Side-chain changes in a nanobody directed at a bacterial four helix bundle protein

A glutamate projected from a largely acidic helical face of the target, a bacterial four helix bundle protein, beside a small hydrophobic patch of valine and leucine. A 119-residue nanobody was modelled against this site and mutated, each variant being made from and compared with the best design so far, called the working design. All structures and all judgements of binding were computed rather than measured.

Target sequence: MEVRSYRDLMVWKKSMDLAAAVYRLTRQMPKQEEYRITSQMIRASTSVPANIAEGHGRGTRKDYANFVSIARGSLFELETFVLLVQHLKIAEDEQCVSILEQADEVSRMLTALRARLVPRT

Starting nanobody: QVQLQESGGGLVQPGGSLRLSCAASGFTLSNYWMYWVRQAPEKGLEWVSTISRDGNQKYYKDSVKGRFTVSRDNAKNTLYLQMNSLKPEDAAQYYCATRLYYSSDDLYRGQGTQVTVSS

Here is the predicted structure of the unmutated complex.
């Protein structure tokens, strides 16, 4: 199993797909009324692959795990915003659910990755 | 190989109930979020319900909320949709579906089961 770049990581690829889906969702939302939440959703979603890439480039497993934890935090922040816009009925339920599903997949991958990095015996 | 098989459709009067089943084979249902979608004549595919991998998160289209209940039995590799208080507007071909492939826009679905609501 050879990983030559963070771009070869499935979790990075999936997080990029997630960010794209969030961007597409925000384009369907009322632009004037929800601009603040829209920008926060995009920031949270793009932070996920960015922190995966940053951590992959670090020299220690501890540093890598720290960036994976930051990526997980951004993912939970995104989930909160998606649930909020769904609750407020300013985004379509089906699209919100699709993003929640994608976020769950990335979350499970990040959890597994972090587990490999932290407990060393 | 991969197969989703819906069953349990039929003819029912308004206010009646039906329980749909979806048997999965060729893959492990517990690894996937599952969807119910439906299609009425002259209409596009309409999302009905979604259930998370372990069944702890359930989502419904507003028009069916409170009347339909999605559930899963992962040990039997089977998905269910309990439909109560059926209305003529619920008549459609019902499909279970999931994202088997990496594309987030592609849902793999079965052949469907017909629900007809008439007096």
């Amino acid at each position: 199993m050879e990983v030559r770049s963070y771009r070869d990581l499935m979790v990075w690829k999936k997080s990029m797909d997630l960010a794209a889906a969030v961007y597409r969702l925000t384009r369907q939302m009322p632009k004037q009324e929800e601009y603040r939440i829209t920008s926060q959703m995009i920031r949270a979603s793009t932070s996920v692959p960015a922190n995966i890439a940053e951590g992959h480039g670090r020299g220690t497993r501890k540093d890598y795990a720290n960036f994976v934890s930051i990526a997980r935090g951004s993912l939970f922040e995104l989930e909160t915003f998606v649930l909020l816009v769904q609750h407020l009925k300013i985004a379509e339920d089906e699209q919100c659910v699709s993003i929640l599903e994608q976020a769950d997949e990335v979350s499970r991958m990040l959890t597994a990755l972090r587990a490999r990095l932290v407990p060393r015996t | 190989q991969v197969q989703l098989q819906e069953s349990g459709g039929g003819l029912v009067q308004p206010g009646g109930s039906l329980r749909l089943s979806c048997a999965a084979s060729g893959f492990t249902l517990s690894n996937y979020w599952m969807y119910w979608v439906r299609q009425a004549p002259e209409k596009g595919l309409e999302w009905v319900s979604t259930i998370s991998r372990d069944g702890n998160q359930k989502y419904y289209k507003d028009s069916v909320k409170g009347r339909f209940t999605v559930s899963r039995d992962n040990a039997k590799n089977t998905l269910y949709l309990q439909m109560n208080s059926l209305k003529p507007e619920d008549a459609a071909q019902y499909y279970c579906a999931t994202r088997l492939y990496y594309s987030s826009d592609d849902l793999y679905r079965g052949q469907g089961t017909q629900v007809t609501v008439s007096s």

Numbering ran sequentially along each chain, without an antibody scheme. Initially the glutamate, target E101, met binder W33 and Y35 of CDR1 and R99 of CDR3. Binder W33, W47, T50 and Y59 covered the patch, target V97 and L100, while binder R53 and D62 formed salt bridges with target D104 and K89, respectively.

1. The L29F and Y102P variant was predicted to bind the target better. In CDR3, Y102 had rested against target K14, whereas the proline lay against target E101 and E105 and may also have stiffened the loop. Position 29 of CDR1 made no lasting contact in either form. Their effects were not separated, and both mutations entered the working design.

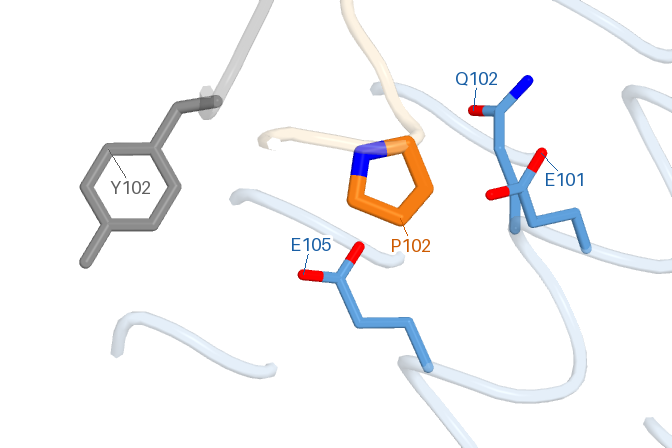
Y102P near target E101, Q102 and E105, with the old binder laid onto the new pose (old side chain gray, new orange, target residues blue). Dashes in these pictures mark polar contacts in a single prediction; the text counts only contacts that most of the models share.

2. The N31D and K58T changes seemed to hurt predicted binding. In CDR1, N31 had only grazed target R108, and the aspartate formed a salt bridge with it. Position 58 of CDR2 had no steady contact before or after. These contacts did not explain the decline.

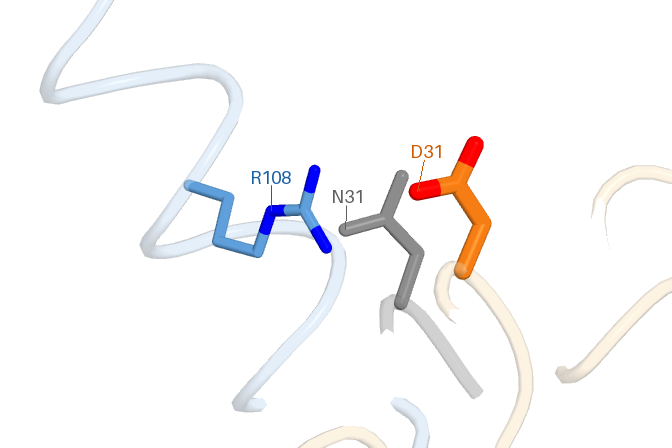
N31D beside target R108.

3. As far as modelled binding went, N31D with N56S was detrimental. This time D31 merely brushed target R108, as the asparagine had, and neither residue at CDR2 position 56 engaged the target. Two declines sharing N31D cast suspicion on that mutation, although it was never tested alone.

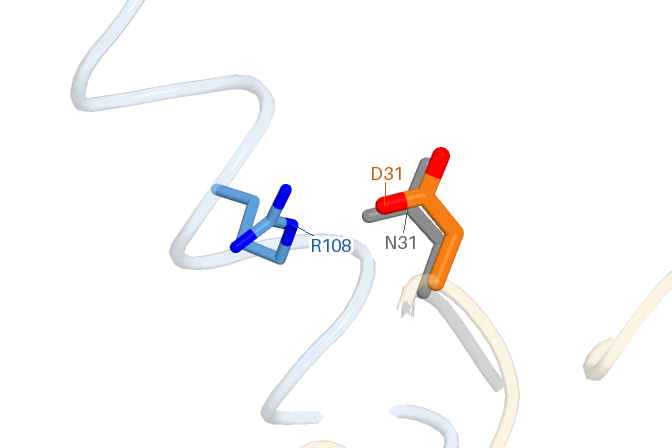
N31D and the target's R108.

4. For this binder, Y59I with S103E hindered predicted binding, and the pose changed. Y59 of CDR2 had lain against target Q86, V97 and L100, while the smaller isoleucine met E94 and V97. S103 of CDR3 had hydrogen-bonded to target K14 and touched D17, whereas the glutamate only skimmed target R116. Reduced cover of the patch or repulsion from D17 may have contributed.

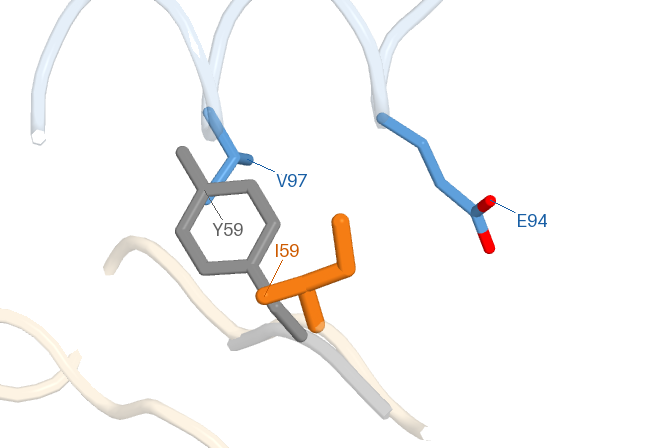
Y59I near target E94 and V97, with the old binder laid onto the new pose.

5. Given Y35F and R99K, the variant was expected to fall far short of the working design in binding. Binder Y35 had packed against target E101 and hydrogen-bonded to it, and R99 had formed a salt bridge with the same residue. No reliable pose emerged afterwards. Phenylalanine lacks the hydroxyl, and lysine lacks arginine's broad array of hydrogen-bond donors, so these conservative mutations plausibly left the glutamate poorly satisfied.

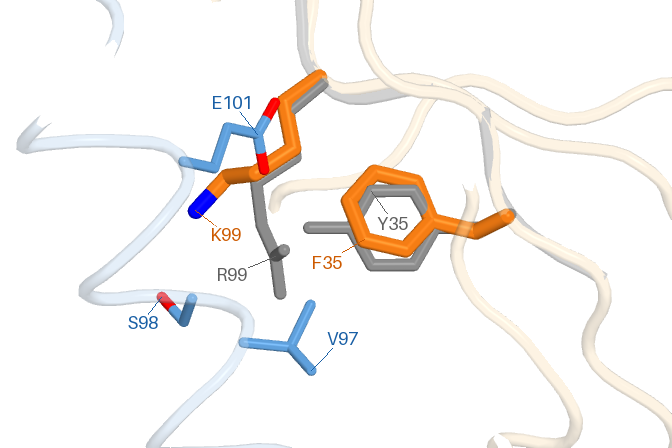
R99K and Y35F laid onto the earlier pose, near target V97, S98 and E101.

6. Relative to the working design, Y35V and R53W made the computed interaction far weaker. The binder could not be placed with confidence. Valine could not supply the tyrosine's hydrogen bond to target E101. R53 of CDR2 had paired with target D104 while lying against the like-charged R108, and tryptophan offered bulk without that salt bridge. Either loss could have mattered.

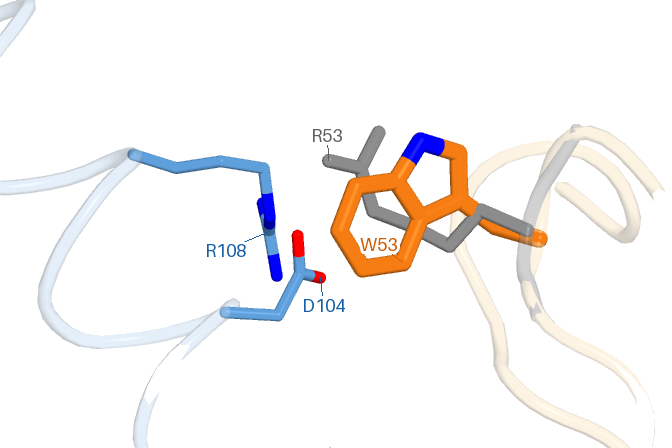
R53W laid onto the earlier pose, near target D104 and R108.

7. The W33F and Y35R variant was predicted to bind far worse. W33 had spanned target V97, L100, E101 and D104 and hydrogen-bonded to D104, a bond that phenylalanine's smaller ring cannot donate. Arginine at binder position 35 might in principle have paired with target E101, but no dependable pose was found, suggesting that complementary charge alone was insufficient.

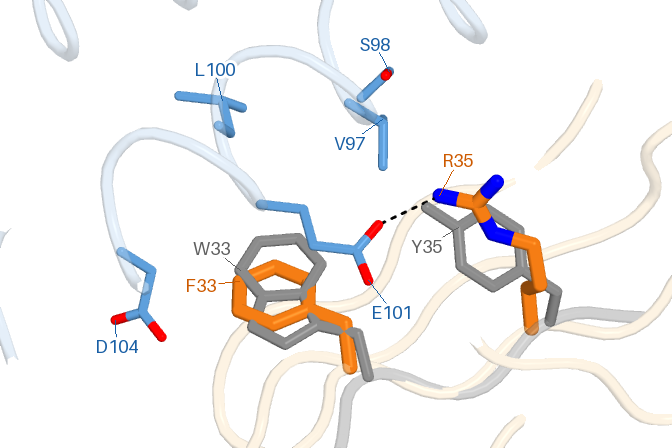
W33F and Y35R with target V97, L100, E101 and D104.

8. The Y35V and T50Y changes seemed to hurt modelled binding severely, and the pose became uncertain. The hydrogen bond from binder Y35 to target E101 was again removed. T50 of CDR2 had fitted against target V97, where a much larger tyrosine may have crowded the interface, though its effect was not isolated.

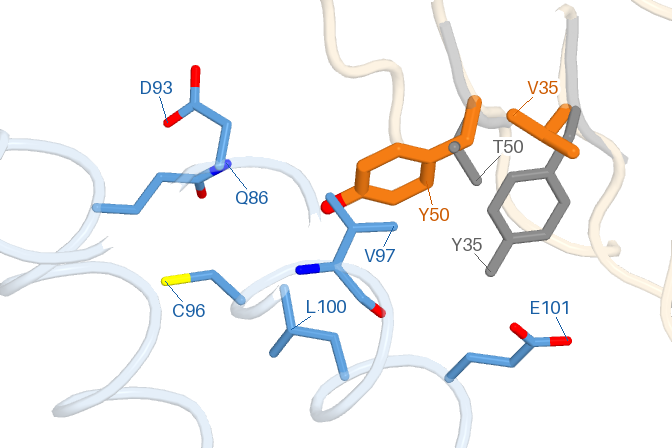
T50Y and Y35V laid onto the earlier pose, near target D93, V97, L100 and E101.

9. For predicted binding, W33E with S103N was highly detrimental. The nanobody adopted another pose, in which E33 barely reached target R4 and N103 kept neither of the serine's contacts with target K14 and D17. Replacing a broad aromatic ring with a carboxylate beside target E101 and D104 probably both removed packing and introduced repulsion.

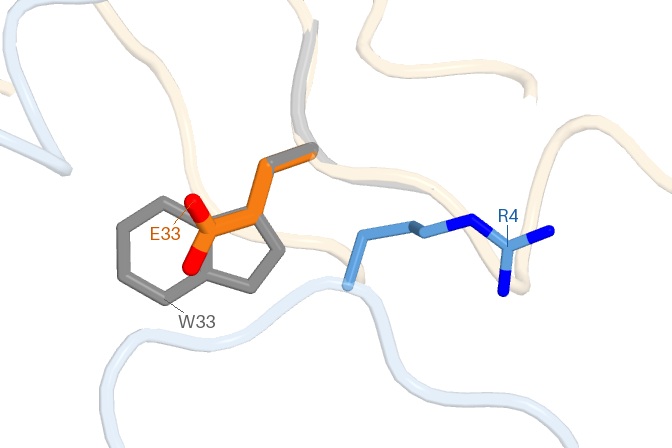
W33E near target R4, with the old binder laid onto the new pose.

10. In this nanobody, W33Y with S103R greatly hindered computed binding, leaving no trustworthy pose. Tyrosine retained an aromatic ring and a donor, but perhaps could not cover target V97 and L100 while reaching D104 as tryptophan had. The arginine also put a long, positive side chain where serine had bonded to target K14.

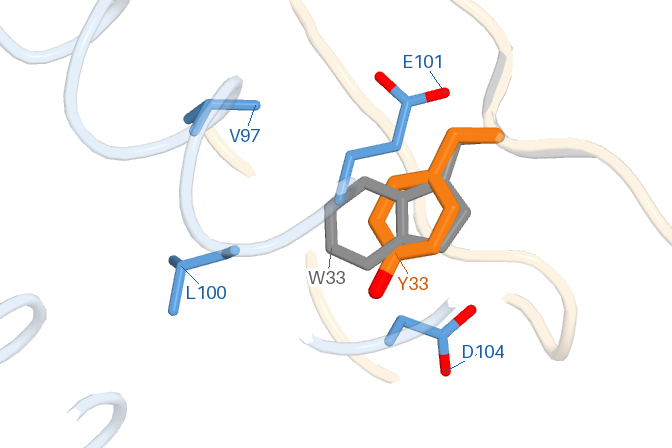
W33Y laid onto the earlier pose, near target V97, L100, E101 and D104.

11. Given R53H and Y59F, the variant was expected to roughly equal the working design in binding. H53 replaced the salt bridge to target D104 with a hydrogen bond and still leaned on R108, without the like-charge pairing. F59 kept target V97 and L100 but lost Q86, and the backbone of binder N31 gained a hydrogen bond to target R108. Gains and losses apparently balanced, and neither mutation was retained.

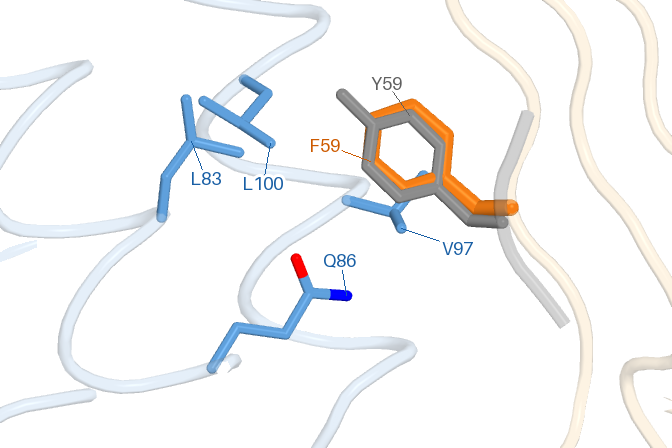
Y59F with target L83, Q86, V97 and L100.

12. Compared with the working design, W33F and P102Y made the predicted interaction much weaker, with no convincing pose. Phenylalanine removed the donor to target D104, and the reversion removed the proline that had rested on target E101 and E105. Since the starting nanobody had formed an interface with Y102, W33F was the likelier cause.

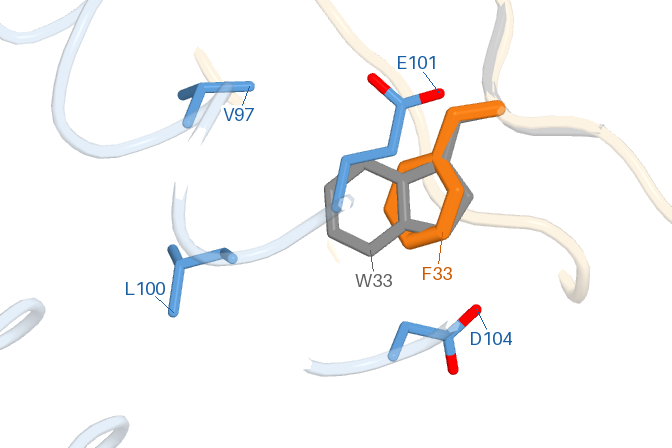
W33F laid onto the earlier pose, near target V97, L100, E101 and D104.

13. The S52N and Y101D variant was predicted to bind far better. Binder Y101 in CDR3 had made no stable contact, whereas the aspartate formed a salt bridge with target K14, despite lying near the like-charged E105. Binder R99 gained packing and a hydrogen bond with target S98, and binder S103 gained a hydrogen bond to target D17. Position 52 of CDR2 had no steady contact in either form. The new charge pair may have seated CDR3 more firmly, although an indirect effect of S52N could not be excluded. Both mutations joined the working design.

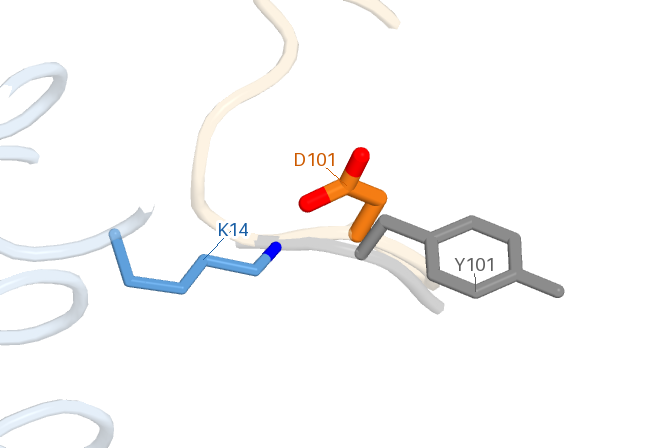
Y101D beside target K14.

14. The W33I and R99I changes seemed to hurt computed binding badly, and no reliable placement remained. Binder W33 had bonded to target D104, and R99 to target S98 and E101. Isoleucine side chains could supply none of these polar interactions, so hydrophobic bulk appeared a poor substitute on this acidic surface.

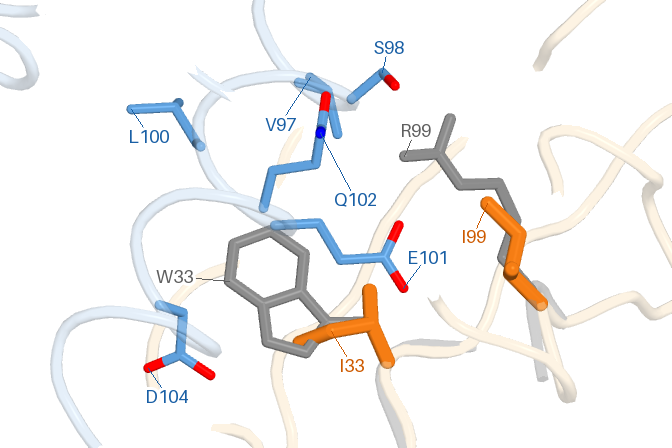
W33I and R99I laid onto the earlier pose, near target S98, L100, E101 and D104.

15. As far as expected binding went, W33R with D101Y was strongly detrimental. The pose was unresolved. The reversion gave up the salt bridge to target K14, while arginine, although opposite in charge to target E101 and D104, presumably could not reproduce the flat tryptophan surface over V97 and L100.

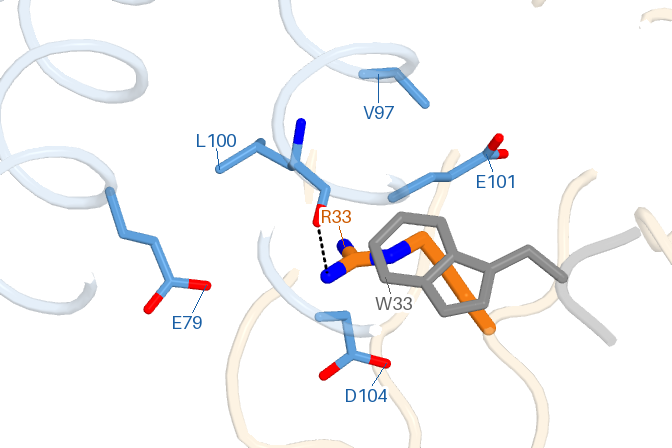
W33R with target E79, V97, L100, E101 and D104.

16. For this binder, Y35L with S103R greatly hindered predicted binding. L35 lost the tyrosine's hold on target E101. R103 exchanged the serine's hydrogen bonds to target K14 and D17 for a salt bridge with D17, but pressed against the positive K14. Binder W33 also lost target V97, and binder R99 lost target S98, suggesting a wider loosening.

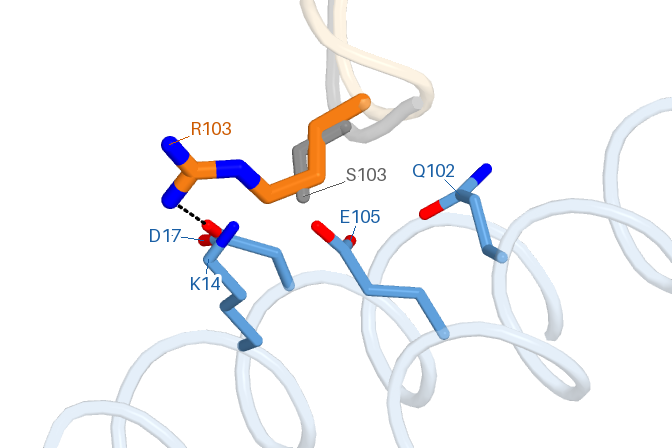
S103R with target K14, D17, Q102 and E105.

17. Given Y35I and S103N, binding was expected to fall far below that of the working design. I35 made no persistent contact, and binder R99 again lost target S98. N103 kept the packing and hydrogen bond with target D17, though not the bond to K14. That milder disturbance pointed to the missing link between binder Y35 and target E101 as the larger problem.

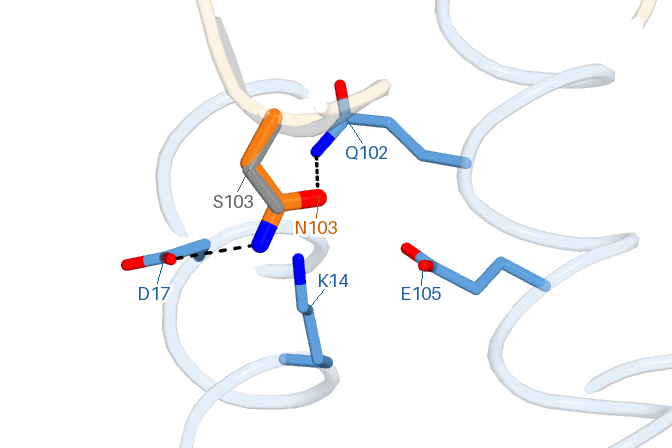
S103N with target K14, D17, Q102 and E105.

18. Relative to the working design, Y59H and S103G left the modelled interaction about as strong. H59 kept target V97, lost L100 and hydrogen-bonded to Q86. G103 gave up target K14 and D17 and only brushed Q102. Elsewhere, binder N31 gained a hydrogen bond to target R108 and binder Y35 reached target V97, while binder R99 lost target S98. The serine's bonds thus appeared replaceable, but neither mutation was kept.

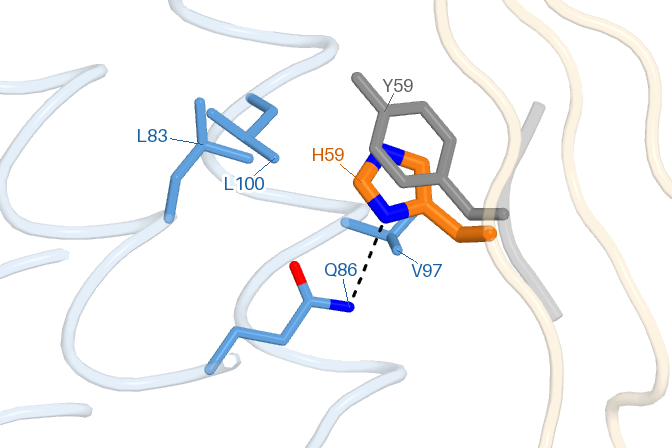
Y59H with target L83, Q86, V97 and L100.

The best design was variant 13, carrying L29F, S52N, Y101D and Y102P. Its interface was modelled with confidence, and it was predicted to bind far better than the starting nanobody.

Final nanobody: QVQLQESGGGLVQPGGSLRLSCAASGFTFSNYWMYWVRQAPEKGLEWVSTINRDGNQKYYKDSVKGRFTVSRDNAKNTLYLQMNSLKPEDAAQYYCATRLDPSSDDLYRGQGTQVTVSS

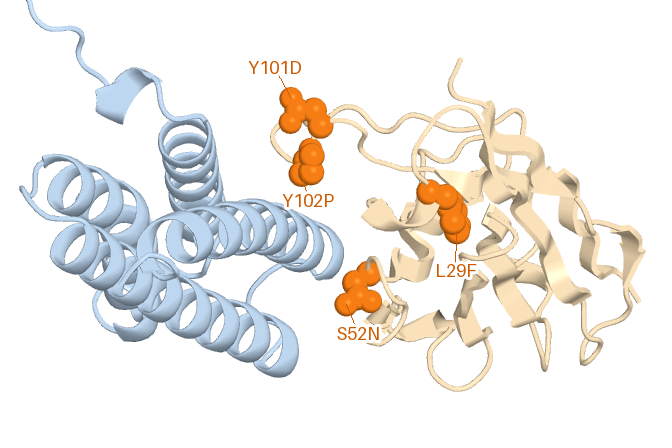
The whole final complex, with the target pale blue, the binder pale orange and side chains differing from the start as orange spheres.

Taken together, the predictions favored a binder that covered target V97 and L100 while offering hydrogen-bond donors to the neighboring acids. Three binder positions appeared to carry this core: tryptophan at 33, spanning the patch and bonding to target D104, and tyrosine at 35 and arginine at 99, both engaging target E101. Every variant that altered any of them fared far worse, although each carried two mutations and R99 changed only alongside one of the other two.

Around the core, the favored CDR3 had an aspartate at 101 facing target K14 and a compact proline at 102, each introduced with a partner mutation that made no steady contact. Framework W47 and D62 supplied packing and a salt bridge but were never varied. In the pairs tested, binder position 53 accepted histidine, 59 accepted other aromatic rings, and 103 accepted glycine. The predictions argued against even conservative replacements in the core and, less firmly, against aspartate at binder position 31, bulk at 50, isoleucine at 59 and larger or charged residues at 103. A new peripheral salt bridge did not guarantee better predicted binding, and did not rescue a variant that had lost the tyrosine's bond to target E101.